# A nanobody against a MarR family regulator

A glutamine stands out on this target's helical face, a polar side chain just beyond a row of leucines and a valine. The target is a DNA-binding MarR family transcriptional regulator from Paraburkholderia, and the binder is a nanobody. Nothing here was tested at the bench: all structures and effects on binding are a model's predictions.

Target sequence: MHQIAVRTDQLADAKTLGQTYLLALRGMKNLGKRLEDAFRPTGLSVLQFCIMTMLLDDSAPTVKDIATACQLEMSRVSDQVSLLARGRLIATSAPPEDRRIRRVALTEIGLNSVLQALVSWQALDVELANIFSEGAFCELAAQSSPASVRRYAGNSDRSHA

Starting nanobody: QVQLQESGGGLVQAGGSLRLSCAASGSLSKLYFMGWYRQAPGKQREFVAISYKSHTLDAGSVKGRFTISRDNAKNTVYLQMNSLEPEDTAVYYCNVYQRGRNYWGQGTQVTVSA

Structure prediction before any mutation:
């Protein structure tokens, strides 16, 4: 009896785990869409927002500093920096000796855009707190660390993509 | 652990003014945001204003009437509310956002009578 129930429980646990995993993936897709929708009035992508938040401390980081912190290729960060500069959300500068070095800073327009995007992010976080207990995002992030997706990242431990 | 102490709410007639304050204490990071939200009966909590260092942003619905200010030395944020209308009646919550977490005050009631 107990042996049969354990085997039945193991199969039911596998089905439950699979269903839970698929619900979690759908939840992340829906959260991603909600983030995109929340940022749409600002005109910022999530990646652009992340880059711009790194400029809040007035450190004037280089494109290389940003790429390292975001764990992205320099070409992807450089492309986004160029788009943000064209939109006048950031300003770049280079020392006279080396035009390949680009330091990045927020403009006043860029800071307003970051604050608007942050308000949208906080509004989403408040909505989720109404559905989950406080700290749900932190708890979800901690629980995802041992997931199989995290295992391949942990095994390589240099980047996730 | 962040603690928030709100004050300044009360009853006021339409067209009047109130000033809310909120002092933050505890484990504040170097990069933290302070702001105000409000919740009217039967409605969702909504954004009012946010401050980061010397920079501010207001909700469109209160633009020109409410002014957020911040005393960084005291870790205190203020909300000056002018030209108050009955629709401004709500519980006003102080907020700190840092390191991916929201911290909320207990709320202070603002009631605007016609």
């Amino acid at each position: 009896m107990h042996q049969i129930a354990v085997r039945t429980d193991q199969l039911a646990d596998a089905k439950t785990l699979g269903q839970t995993y698929l619900l979690a993936l759908r939840g992340m897709k829906n959260l991603g869409k909600r983030l995109e929708d929340a940022f749409r009035p600002t005109g910022l992508s999530v990646l652009q927002f992340c880059i711009m938040t790194m400029l809040l401390d007035d450190s004037a980081p280089t494109v290389k500093d940003i790429a390292t912190a975001c764990q992205l290729e320099m070409s992807r960060v450089s492309d986004q920096v160029s788009l943000l500069a064209r939109g006048r959300l950031i300003a770049t500068s280079a020392p006279p000796e080396d035009r390949r070095i680009r330091r990045v800073a927020l403009t006043e327009i860029g800071l307003n855009s970051v604050l608007q995007a942050l308000v949208s992010w906080q509004a989403l976080d408040v909505e989720l707190a109404n559905i989950f207990s406080e700290g749900a995002f932190c708890e979800l992030a901690a629980q995802s660390s041992p997931a199989s997706v995290r295992r391949y990242a942990g095994n390589s431990d240099r980047s996730h993509a | 652990q962040v603690q928030l102490q709100e004050s300044g709410g009360g009853l006021v007639q339409a067209g009047g003014s109130l000033r809310l304050s909120c002092a933050a204490s505890g484990s504040l990071s170097k990069l933290y945001f302070m702001g105000w939200y409000r919740q009217a009966p039967g409605k969702q909590r909504e954004f009012v204003a946010i401050s980061y260092k010397s920079h501010t942003l207001d909700a469109g619905s209160v633009k020109g009437r409410f002014t957020i200010s911040r005393d960084n030395a005291k870790n205190t944020v203020y909300l000056q509310m002018n030209s108050l209308e009955p629709e401004d009646t709500a519980v006003y919550y102080c907020n700190v956002y840092q390191r991916g977490r929201n911290y909320w005050g207990q709320g202070t009631q603002v009631t605007v009578s016609a």

Residues are numbered sequentially along each chain, without an antibody numbering scheme. Each design adds binder mutations to the running best, initially the starting nanobody.

## CDR2 and the loops beside it

Q: Design 1 combines Y52E and Y97W. Binder Y52 in CDR2 rests on target L56, while Y97 in CDR3 contacts target L118, W121 and Q122, hydrogen bonding to W121. Does predicted binding go up, go down or stay flat?

A: Down, sharply. No reliable pose emerges. A carboxylate is a poor partner for leucine, and tryptophan may crowd its site, but the effects cannot be separated.

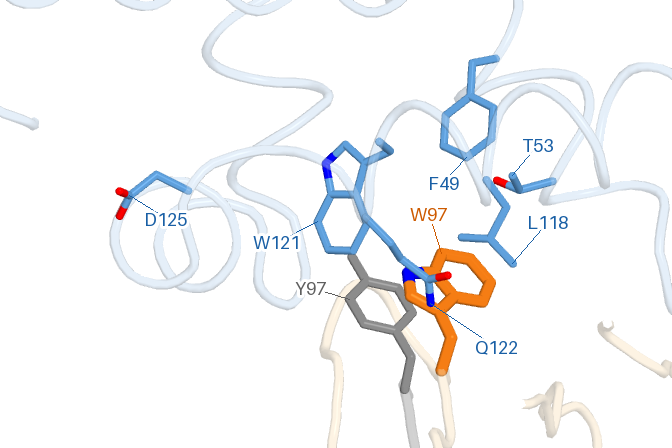
Y97W near target L118, W121 and Q122, with the old side chain gray, the new one orange and target residues blue. Each close-up shows one of several predicted models, with close polar atoms joined by dashes; the description keeps to bonds found in a majority of the models.

Q: Design 2 makes H55I and G100F. Binder H55 in CDR2 lies against target L111, and G100 in CDR3 grazes target C138. How does predicted binding compare with the running best?

A: It is worse. I55 touches target L111 and L115, while F100 only brushes target F132 and S133. The contacts do not explain the loss, though replacing glycine may strain CDR3.

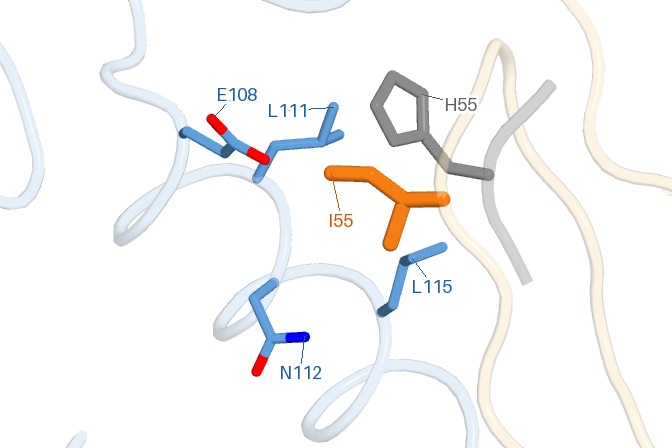
H55I beside target E108, L111, N112 and L115.

Q: Design 3 pairs L31N with Y52E. Binder L31 in CDR1 leans on target D57, and Y52 on target L56. In a word or two, what is the predicted consequence for binding?

A: Steep decline. Again the pose is uncertain. Y52E is shared with design 1, which suggests that an acid is unwelcome beside the target's leucine and nearby aspartates.

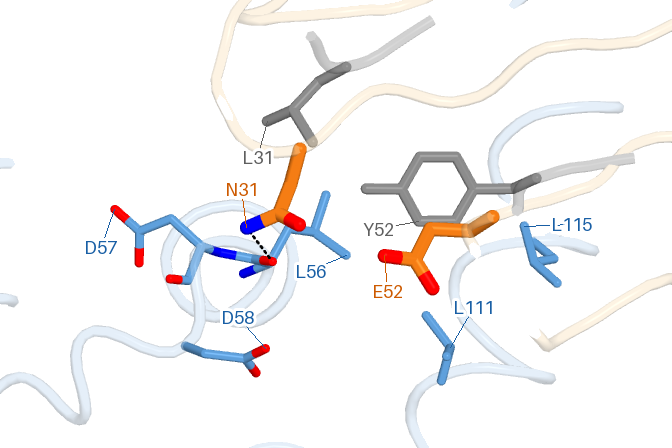
L31N and Y52E near target L56, D57 and D58.

Q: Design 4 changes CDR2 with K53V and L57Y. Binder K53 hydrogen bonds to the backbone of target L56, and binder L57 contacts target L115 and Q116. Is predicted binding up, down or flat?

A: Down. Y57 keeps its neighbours and adds target V119, but V53 makes no lasting contact. Losing the lysine's hydrogen bond may outweigh the extra packing.

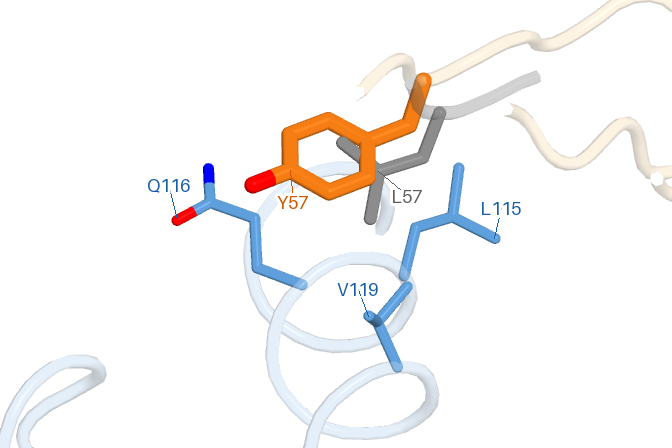
L57Y against target L115, Q116 and V119.

Q: Design 5 carries H55F and L57M. Binder H55 meets target L111, and L57 meets target L115 and Q116. How does the variant compare with the running best?

A: It is predicted to bind worse. Both new side chains keep the same partners, so the contacts offer no clear reason. As in design 2, a more hydrophobic residue 55 brings no evident benefit.

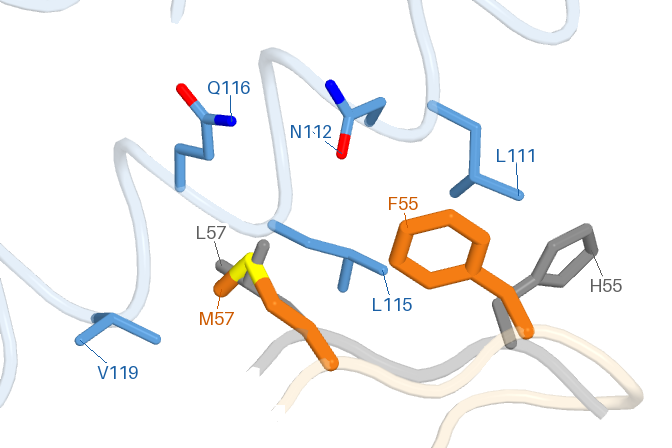
H55F and L57M along target L111, L115 and Q116.

## Both ends of the hydrophobic patch

Q: Design 6 introduces L31Y and Y97P. Binder L31 touches target D57, and Y97 spans target L118, W121 and Q122. What is the predicted effect on binding?

A: None, or very little, and the starting nanobody remains the running best. The pose shifts, bringing Y31 to target D58, while P97 keeps target L118 and Q122. The hydrogen bond to W121 may be dispensable, or offset by new contacts from binder Y37 to target Q122 and binder H55 to target E108.

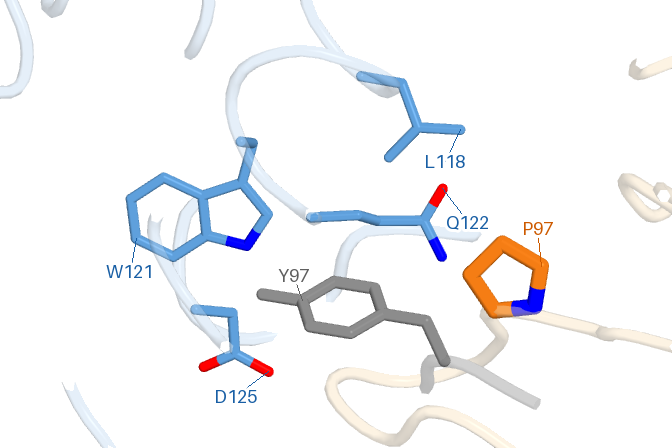
Y97P beside target L118, W121 and Q122.

Q: Design 7 uses K53F and R101F. Binder K53 bonds to the target L56 backbone, whereas R101 in CDR3 has no stable partner. Up, down or flat for predicted binding?

A: Down, with no dependable pose. Like valine in design 4, phenylalanine lacks the lysine's hydrogen-bonding group. That may matter, although R101F could also contribute.

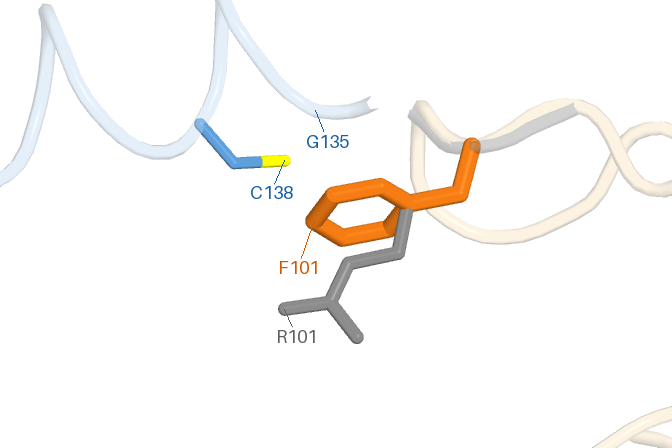
R101F near target G135 and C138, with the variant overlaid on the earlier pose.

Q: Design 8 joins Y52K to R101F. Binder Y52 covers target L56, and R101 has no steady hold on the target. How does predicted binding compare with the running best?

A: It is far worse, and the model cannot place the binder confidently. Both charges at position 52 have now accompanied large losses, suggesting a need for nonpolar surface there. R101F clouds that reading, since it also appears in design 7.

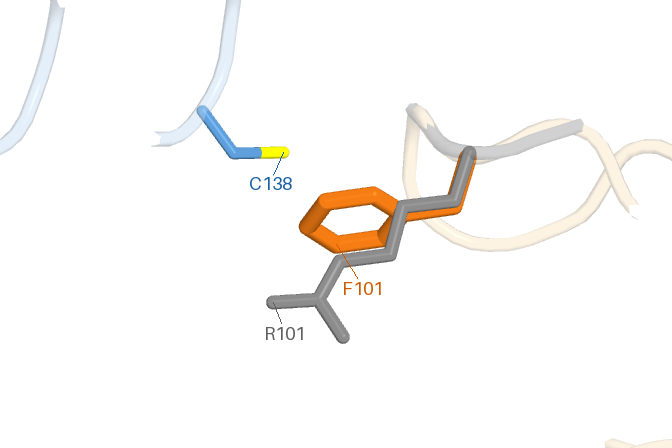
R101F near target C138, with the variant superimposed on the earlier pose.

Q: Design 9 makes I50K and Y52W in CDR2. Binder I50 sits on target V119, and Y52 on target L56. What is predicted for binding?

A: Decline. W52 reaches target L56 and L115, and K50 keeps V119 while hydrogen bonding to target Q122. However, binder Y97 loses target L118. A charge on this greasy patch, or the bulkier ring, may cost more than the new contacts repay.

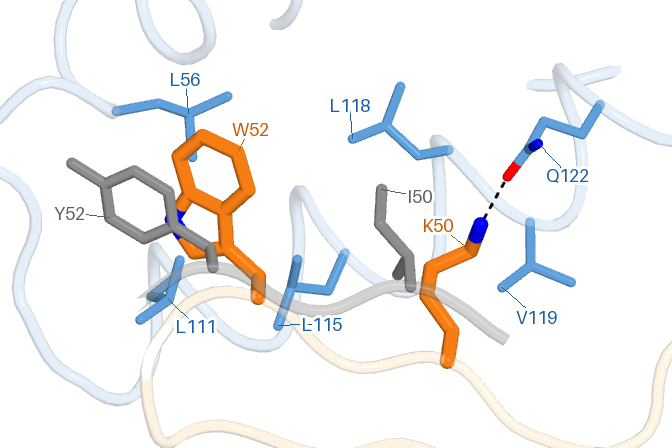
I50K and Y52W among target L56, L115, V119 and Q122.

## The helix from target E108 to Q122

Q: Design 10 combines F33I and H55S. Binder F33 in CDR1 lies across target L115 and L118, and H55 touches target L111. Does predicted binding rise, fall or stay flat?

A: It rises, making this the running best. I33 keeps target L115, and S55 hardly reaches L111. The pose shifts: binder L31 gains target D58, Y37 gains Q122 and I50 gains L115, while binder Y97 loses Q122 and its bond to W121. The smaller side chains may together let the nanobody settle more comfortably.

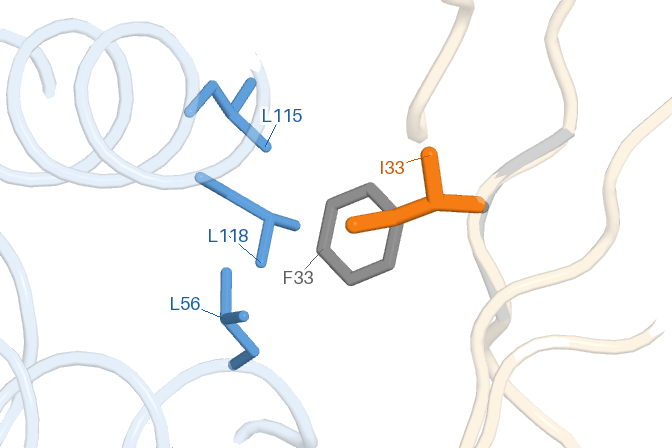
F33I near target L56, L115 and L118, with the old binder overlaid on the new pose.

Q: Design 11 adds S55K and N102W. Binder S55 skims target L111, and N102 in CDR3 now has no consistent partner. How does the variant compare with the running best?

A: It is predicted to bind better, and both mutations are carried forward. K55 lies along target L111, forms a salt bridge with E108 and hydrogen bonds to N112. W102 covers target L118 and Q122. Lysine's hydrocarbon stem and charged tip suit this mixed surface, while tryptophan offers a broad packing face. Either or both may outweigh the contacts lost by binder I50, L57 and W104.

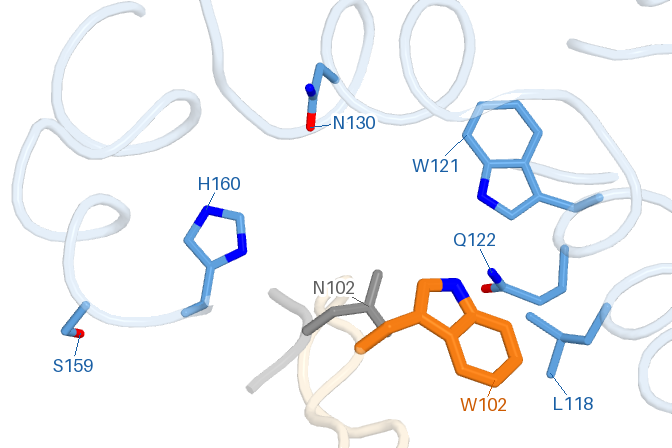
N102W beside target L118, W121 and Q122.

Q: Design 12 makes K55R and L57G. Binder K55 engages target E108, L111 and N112, and L57 rests on target Q116. Briefly, what is the predicted consequence for binding?

A: Large decline. R55 retains the salt bridge and L111 but loses N112. G57 has no steady contact, and binder I50 leaves target L115. Glycine may loosen CDR2 as well as remove packing, though arginine could share the blame.

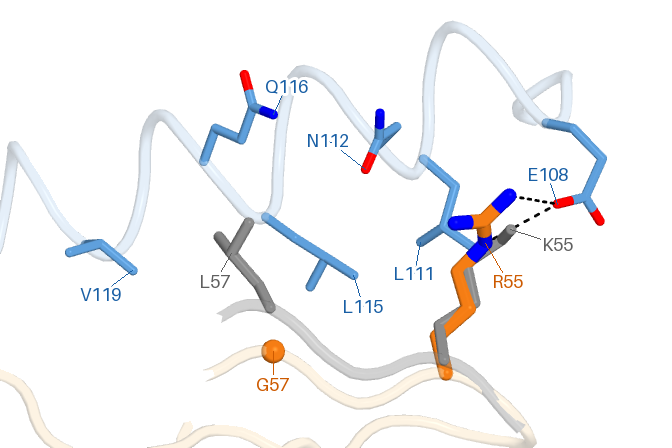
K55R and L57G along target E108, L111, N112 and Q116.

## Around target L56

Q: Design 13 pairs Y52F with N95T. Binder Y52 now contacts target L56, L111 and L115 and hydrogen bonds to the L56 backbone. N95 in CDR3 has no regular partner. Is predicted binding up, down or flat?

A: Up, and this becomes the running best. F52 keeps the same leucines without the hydrogen bond, and T95 makes no steady contact. The ring seems to matter more than its hydroxyl, but an indirect benefit from threonine is also possible.

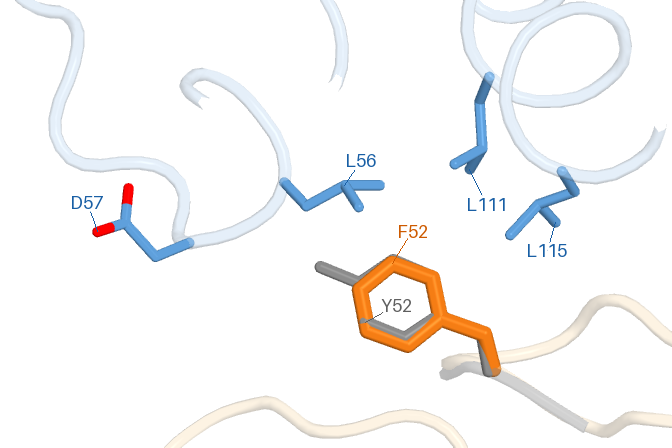
Y52F among target L56, L111 and L115.

Q: Design 14 carries F52M and Y97M. Binder F52 nestles among target L56, L111 and L115, and Y97 touches target L118. How does predicted binding compare with the running best?

A: It is much worse, and no trustworthy pose is found. Methionine is hydrophobic but flexible, so it may be unable to replace a rigid ring at one or both positions.

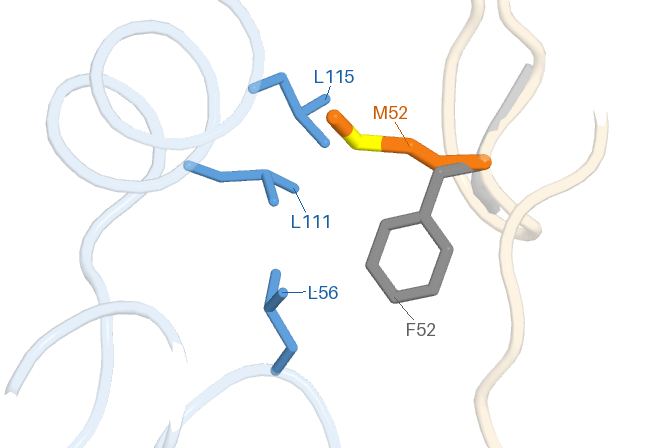
F52M near target L56, L111 and L115, with the variant overlaid on the earlier pose.

Q: Design 15 makes F52K and Y97R. Binder F52 contacts target L56, L111 and L115, and Y97 contacts target L118. What is predicted for binding?

A: Decline. The nanobody adopts a different pose. K52 forms a salt bridge with target D58 and bonds to the L56 backbone, while R97 touches target L56 and bonds to the T53 backbone. These polar links apparently cannot make up for the lost aromatic packing.

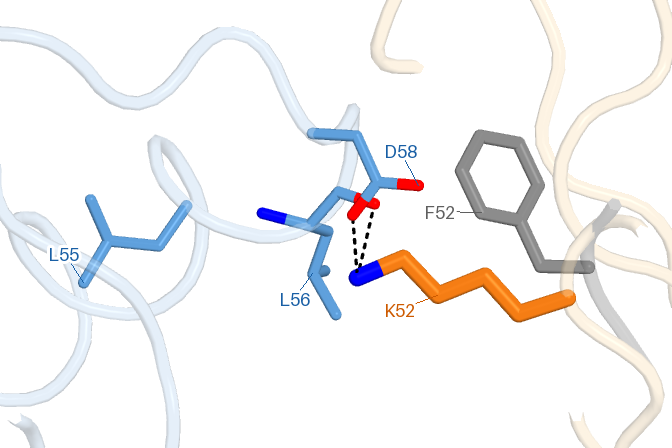
F52K near target L55, L56 and D58, with the old binder superimposed on the new pose.

## What the target asks of a binder

The overall best is design 13, carrying F33I, Y52F, H55K, N95T and N102W. It is predicted to bind far better than the starting nanobody, with moderate confidence in the modelled interface.

Final nanobody: QVQLQESGGGLVQAGGSLRLSCAASGSLSKLYIMGWYRQAPGKQREFVAISFKSKTLDAGSVKGRFTISRDNAKNTVYLQMNSLEPEDTAVYYCTVYQRGRWYWGQGTQVTVSA

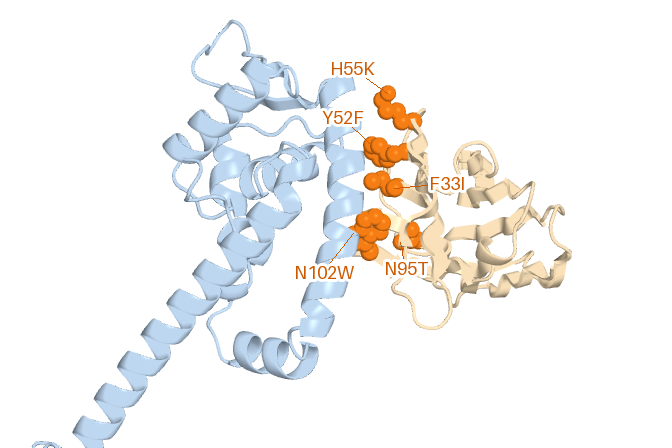
The final complex, with the target pale blue, the binder pale orange and side chains that differ from the start as orange spheres.

Because mutations came in pairs, preferences at single positions remain inferences. The predictions favor a nonpolar centre: phenylalanine at binder 52 against target L56, L111 and L115, with isoleucines at binder 33 and 50 on L115 and binder F47 on V119. Further along the helix, binder Y97 and W102 cover target L118, and binder Y37, W102 and W104 surround target Q122.

At the edges, they favor lysine at binder 55 for target E108 and N112, and lysine at binder 53, which ends up in a salt bridge with target D58. Binder L31 packs against target D57 and D58, and binder L57 against target Q116.

The predictions discourage charge at binder 50 or 52, hydrophobic replacements for the lysine at 53, glycine at 57, and trading the rings at 52 and 97 together for flexible chains.